# Side-chain edits in a minibinder against an Smr domain-containing protein

The target was an Smr domain-containing protein from the Terrabacteria group, possibly represented here by a single domain.

Target sequence: MHNLNLMGSNHLPSIDLHGMDRDTARILSKEFLEDQYSLGKRAVVIIHGKGKRVLKQEIHEMLKREKIVQDFFIDFFNDGATIVELIEKTKN

Starting binder, a helical protein of 85 residues: MNPYEEYISLFRAVPPDIRKEAAALSREGKHLDALVLVKRAVEEAGKPGEKDFKRRLKRFVRRMGRLSPKKFSGGREDLIEELLQ

Predicted structure:
Amino acid sequence: MHNLNLMGSNHLPSIDLHGMDRDTARILSKEFLEDQYSLGKRAVVIIHGKGKRVLKQEIHEMLKREKIVQDFFIDFFNDGATIVELIEKTKN
Amino acid sequence: MNPYEEYISLFRAVPPDIRKEAAALSREGKHLDALVLVKRAVEEAGKPGEKDFKRRLKRFVRRMGRLSPKKFSGGREDLIEELLQ
Repeated sequence: MHNLNLMGSNHLPSIDLHGMDRDTARILSKEFLEDQYSLGKRAVVIIHGKGKRVLKQEIHEMLKREKIVQDFFIDFFNDGATIVELIEKTKN
Repeated sequence: MNPYEEYISLFRAVPPDIRKEAAALSREGKHLDALVLVKRAVEEAGKPGEKDFKRRLKRFVRRMGRLSPKKFSGGREDLIEELLQ
């Protein structure tokens, strides 16, 4: 594969929050994380934008508090996005 | 495997304590520093699988250098050289 298709079969689930207010973004992203966790996903993308860091800071503070979040980091291709690692869903 | 899954998988080579330190660096966008920290921890541990980890790490670094040369290296050729050892 000469050009990597980042949107291929292994594309991570994503939610785009840029332009939203802080409270709406927090609520929607938290619901998104819970939905993806219930589906057994191990990683997701939260797009918060590059502009002022209001959304980024709000989302990162929420991620620190979420029990289903293992770790998170800034995307190395796009600093307006955060990659979130979810804990493994247990059987039962 | 997409680049995000590959990146995350490299962090799983180290214990949670070290993984959290690497994640903190990655939260600041210091991805090369995070990878160096993980690589050095794997080397220090000396467990079976170190060679496989290093092969995967080198493959990832070369892949990212092709996809985004300016953003990924960030003028940090010294770290790139270490990661490719």

The target site comprised strand residues Q70 to I74, the following loop from D75 to D79, nearby strand residues I83 and E85, and a helix bearing K56, H60 and K64. All structures and effects below came from prediction, not measurement, and real binding may differ. Each variant was compared with the parent sequence, meaning the best design up to that point. Edits always refer to binder residues.

## Helices 1 to 3 along the target strand

The predicted binding outlook for S26→V, R27→H and R63→L together was strongly negative. In the parent, helix 2 residue S26 lay against target F73 and shared a backbone hydrogen bond with I74. Its neighbour R27 formed a salt bridge with target D71 and met both the side chain and backbone of F72, while R63 in helix 4 had no steady partner. The variant could not be placed reliably on the target, and no single edit could be blamed.

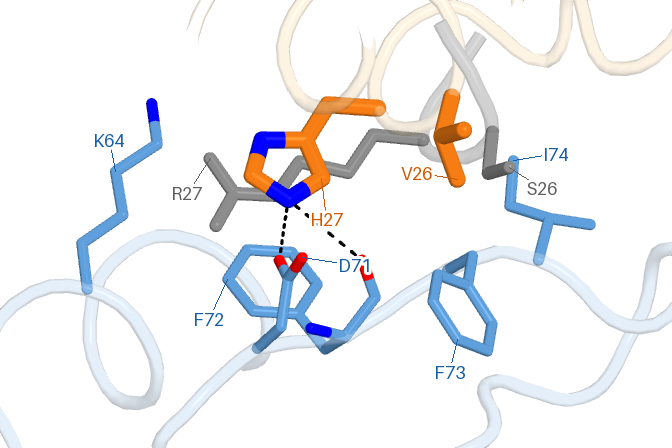
R27→H and S26→V near target D71, F72, F73 and I74, with old side chains in gray, new ones in orange and target residues in blue. These views use one predicted model apiece and draw its polar contacts as dashes; only those that persist from model to model count as bonds in the text.

With R27→M alone installed, the binder was predicted to be inferior. Methionine cannot replace arginine's salt bridge to target D71 or its side-chain hydrogen bond to the F72 backbone. Those links may have helped position this parent, although the variant's placement was too uncertain to tell.

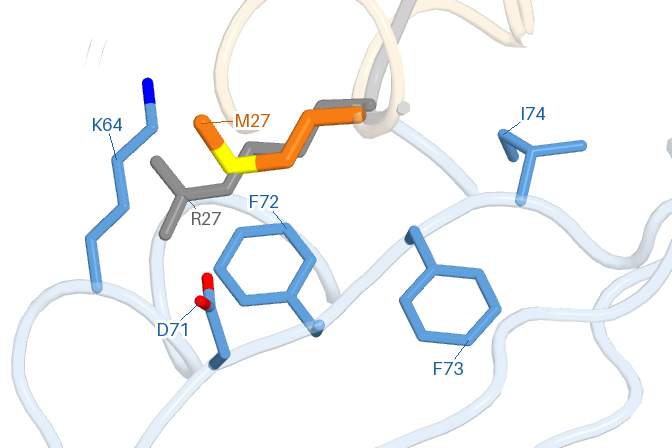
R27→M near target K64, D71 and F72.

The computed change in binding for I8→M was an increase. Both side chains, projecting from helix 1, rested against target F73 and E85. Since the partners were unchanged, a better fit by the flexible, unbranched methionine was only an inference. M8 entered the parent sequence.

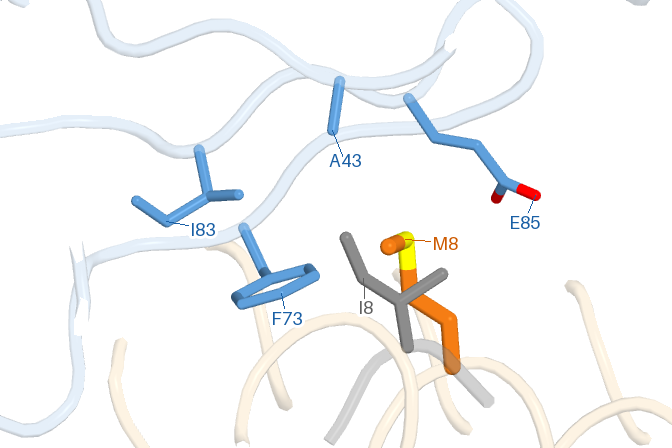
I8→M beside target F73, I83 and E85.

H31→Q, in helix 3, tended to worsen predicted binding. Glutamine kept the hydrogen bond to the backbone of target I74 and the contact with F76, but lost the histidine's contact with F73. The flat ring may have suited this aromatic surface better than an amide did, and H31 was retained.

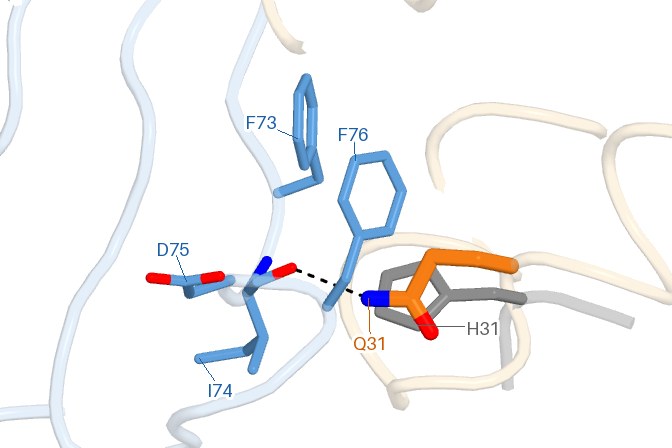
H31→Q beside target F73, I74 and F76.

For R27→K, the modelled outlook was strongly negative. The parent's arginine paired with target D71 and lay against F72, whereas the lysine variant had no dependable placement. Keeping the positive charge was thus insufficient, perhaps because lysine lacks the reach and broad, flat tip of arginine.

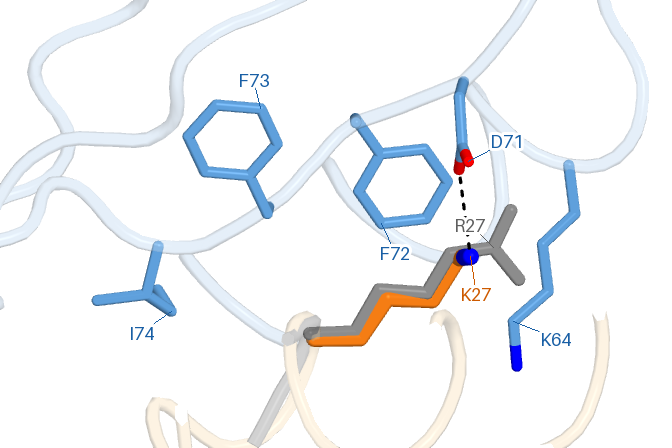
R27→K near target D71, F72 and F73.

## The start of helix 1

With Y4→F installed, an inferior binder was expected. The tyrosine hydrogen-bonded to target D75 and spanned a broad surface that included L12, F73, F76, F77 and I83. Phenylalanine kept only F73 and I83, and a new contact between binder F72 and target F76 did not compensate. The hydroxyl probably held the ring in a position where it could reach the loop.

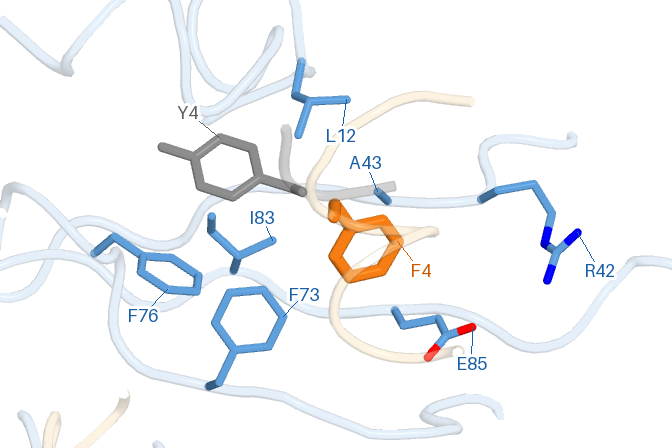
Y4→F among target L12, F73, F76 and I83.

The predicted change for P3→V was a gain in binding. Proline had rested on target G8, whereas valine met F77, and binder H31 picked up a contact with target I74. Setting a small hydrophobic side chain against the loop's aromatic ring plausibly helped. V3 was carried forward.

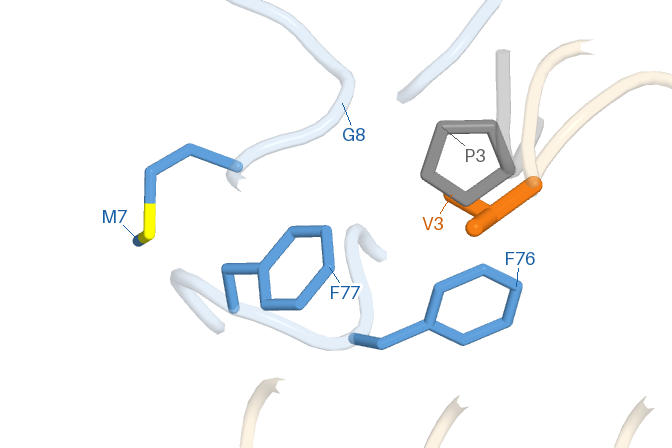
P3→V near target G8, F76 and F77.

## Helix 2 and its surroundings

Taken together, A13→E, A23→R and G29→A tended to improve computed binding. Position 13 in helix 1 had no steady partner in either form. In helix 2, A23 had only grazed target D71, while arginine lay against it and formed a salt bridge. In the following loop, A29 made firmer contact with target I74 than glycine had. Binder R27 also regained its hydrogen bond to the target F72 backbone, although H31 lost touch with target F73. Charge pairing and added nonpolar contact were both plausible contributors, but their shares were not separable. All three edits were kept.

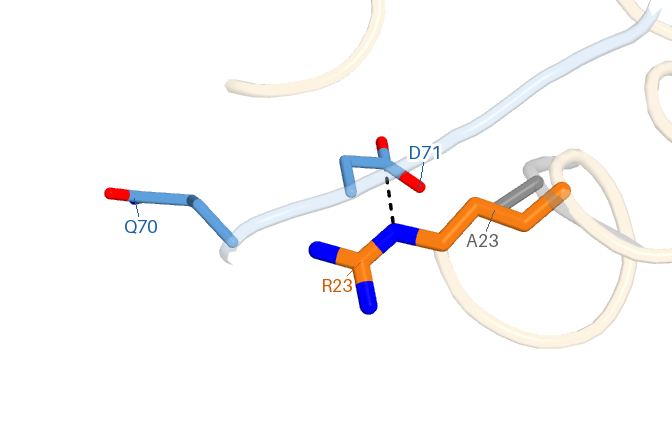
A23→R beside target Q70 and D71.

The outlook for L25→Y, R27→M and K71→M was predicted to be positive. Position 25 in helix 2 made no steady contact before or after. M27 gave up the arginine's polar links to target D71 and F72, instead lying against H60, K64 and F72. In helix 5, M71 exchanged the lysine's hydrogen bond to the target F77 backbone for broader contact with F76, F77 and N78. Binder S68 gained a hydrogen bond to the target F76 backbone.

R27→M had been unfavourable alone in the starting design. One possible difference was that binder R23 now paired with target D71, freeing position 27 for another role, but the accompanying edits could also have accounted for the gain. All three joined the parent sequence.

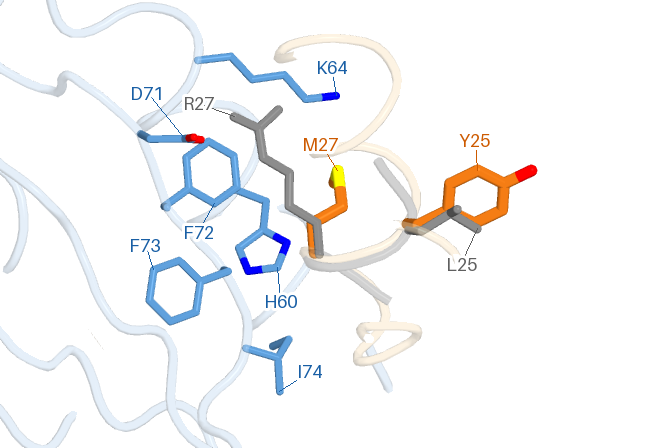
R27→M and L25→Y near target H60, K64, D71 and F72.

## Helix 1 and the amino terminus

With F11→M installed in helix 1, the binder was predicted to be superior. Phenylalanine had no steady target contact, and methionine only brushed target D71. Binder M71 reached target D79, but the salt bridge from R23 to target D71 disappeared, as did the contacts of M27 with target F72 and H31 with target F73. These shifts did not clearly explain the gain. M11 was adopted.

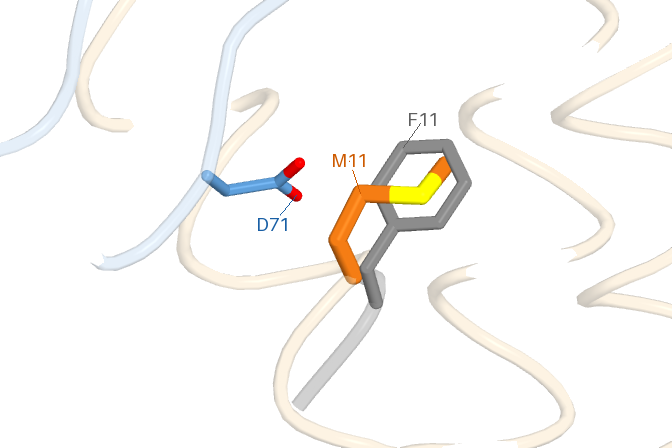
F11→M near target D71.

The computed change for the reversion M8→I was a decrease in binding. Again, both residues touched target F73 and E85. Binder R23 recovered its salt bridge and M27 its contact with target F72, while binder F72 lost contact with target F76. Methionine had now been favoured at this position in two different backgrounds, so M8 stayed.

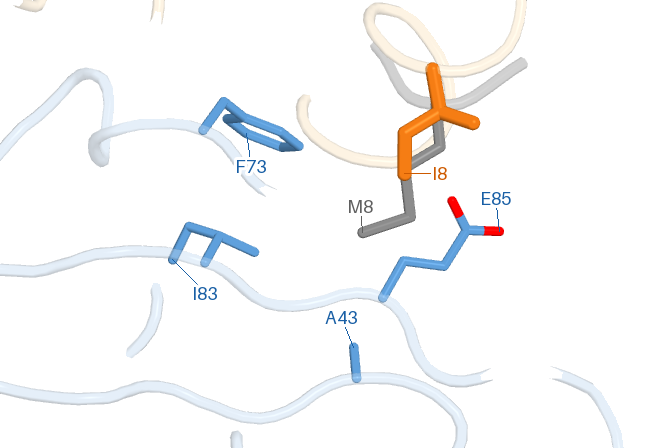
M8→I beside target F73, I83 and E85.

M1→Q tended to worsen modelled binding by a large margin. Neither terminal residue made steady contact with the target. Binder V3 lost its contact with target F76, but Y4 gained target F77 and R23 recovered its salt bridge. The contacts left so large a drop unexplained, and M1 was retained.

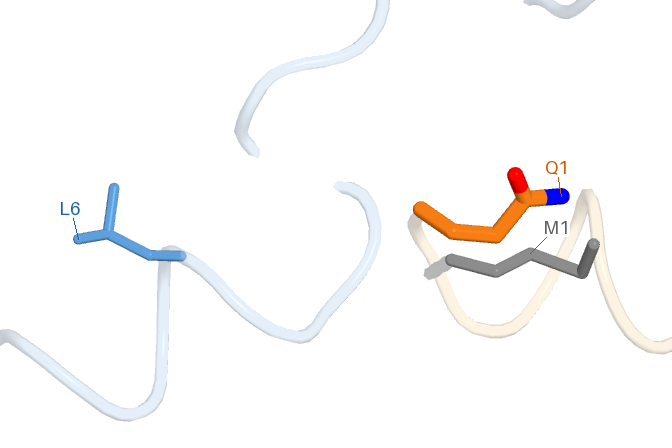
M1→Q near target L6.

## Helices 2 and 4, from the target helix to the loop

The predicted outlook for M27→E, R63→K and L67→E was negative. E27 kept the methionine's contact with target H60, touched F72, and formed a salt bridge with K64 and a backbone hydrogen bond to K56. In helix 4, K63 lost the arginine's marginal contact with target L6, and E67 put a carboxylate against F77 where leucine had been. Binder M71 also lost target F77 and N78. A charge against the aromatic loop may have outweighed the new polar links, though the edits were not tested separately.

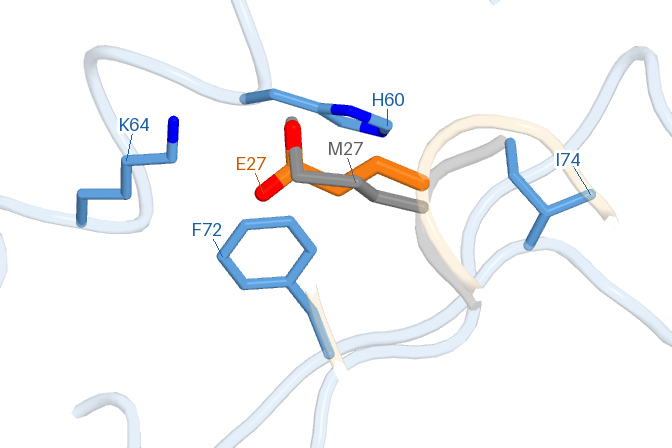
M27→E near target H60, K64 and F72.

With N2→K, M27→V and F60→L installed, the model predicted an inferior binder. Near the amino terminus, K2 met target G8, whereas asparagine had only skimmed L6. V27 touched target H60 and F72 and made a backbone hydrogen bond to K56, but no longer reached K64. In helix 4, the smaller L60 still met target F76. Binder V3 and Y4 gained backbone hydrogen bonds to target M7, but Y4 lost both F73 and its hydrogen bond to D75. That disturbance recalled Y4→F and may have contributed, although it could not be traced to one edit.

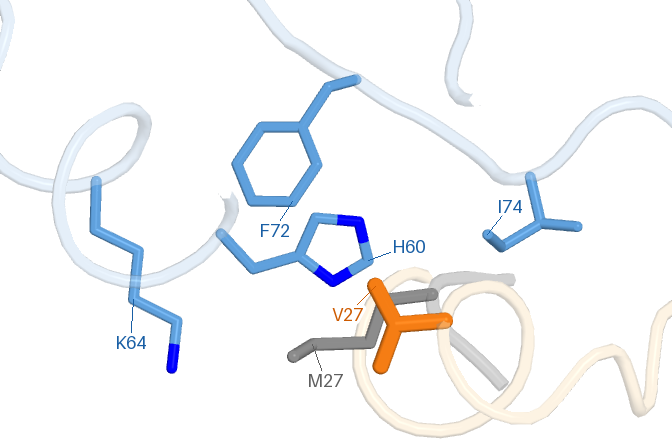
M27→V near target H60, K64 and F72.

For R12→K, F60→R and L67→R, the expected change in binding was a large decrease. In helix 1, K12 preserved the salt bridge to target E85, touched F73 and no longer sat close to the like-charged R42. R60 replaced phenylalanine's packing against target F76 with a hydrogen bond to that residue's backbone, contact with F77 and a salt bridge to D79. R67 left target F77 and approached the positive K50. The binder shifted on the target, and Y4 again lost its hydrogen bond to D75. The new polar links apparently could not make up for the disrupted hydrophobic surface and likely repulsion.

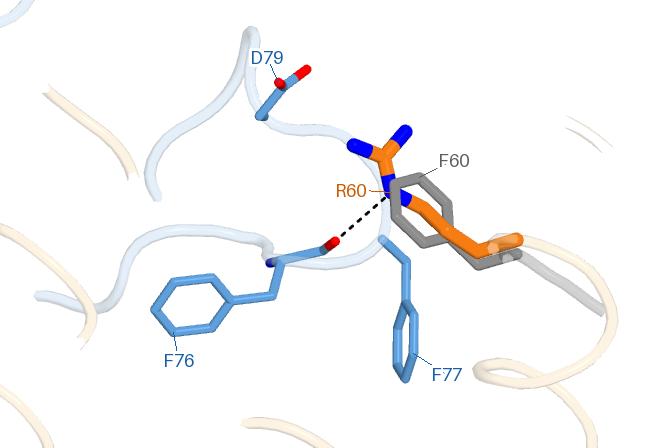
F60→R near target F76, F77 and D79, with the old binder overlaid on the new pose.

In combination, R23→E, R63→Y and L67→Y tended to worsen predicted binding severely. R23 had lain against target F72, whereas E23 placed a negative charge near the acidic D71. Neither tyrosine found a steady partner, so the light touch of R63 on target L6 and the packing of L67 on F77 were lost. Binder F72 also lost target F76. Repulsion and poorer coverage of the loop were both plausible causes.

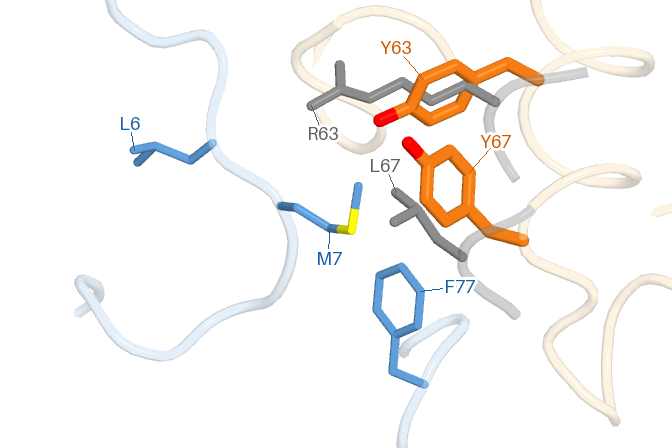
L67→Y and R63→Y near target L6, M7 and F77.

## The resulting interface

The best design overall was the one reached with F11→M, which also carried P3→V, I8→M, A13→E, A23→R, L25→Y, R27→M, G29→A and K71→M. Its predicted binding was far better than that of the starting design, and its interface was modelled with confidence.

Final sequence: MNVYEEYMSLMREVPPDIRKEARAYSMEAKHLDALVLVKRAVEEAGKPGEKDFKRRLKRFVRRMGRLSPKMFSGGREDLIEELLQ

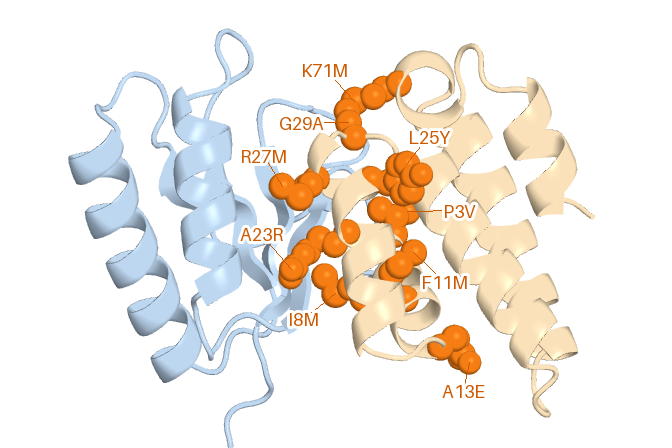
The final complex, with the target in pale blue, the binder in pale orange and side chains that differ from the start as orange spheres.

The predictions favoured a largely nonpolar surface around target F76 and F77, supplied by binder V3, Y7, F60, M64, L67, M71 and F72. They preferred tyrosine at binder position 4, hydrogen-bonded to target D75, and methionine at position 8, against target F73 and E85. Binder S26, H31 and S68 secured the target backbone at I74 and F76, with histidine preferred over glutamine at 31 and A29 resting on target I74. At the edges, binder R12 and E28 paired with target E85 and K56.

Position 27 depended on context: arginine was favoured early, while methionine against target H60 and K64 served once R23 and the other later edits were present. Methionine was also preferred at binder positions 1 and 11, for unclear reasons. The predictions disfavoured removing the Y4 hydroxyl and, on the evidence of combined edits, placing charges at binder positions 60 or 67, tyrosine at 67, or an acid at 23 beside target D71. Added salt bridges did not rescue variants that lost packing on the aromatic loop.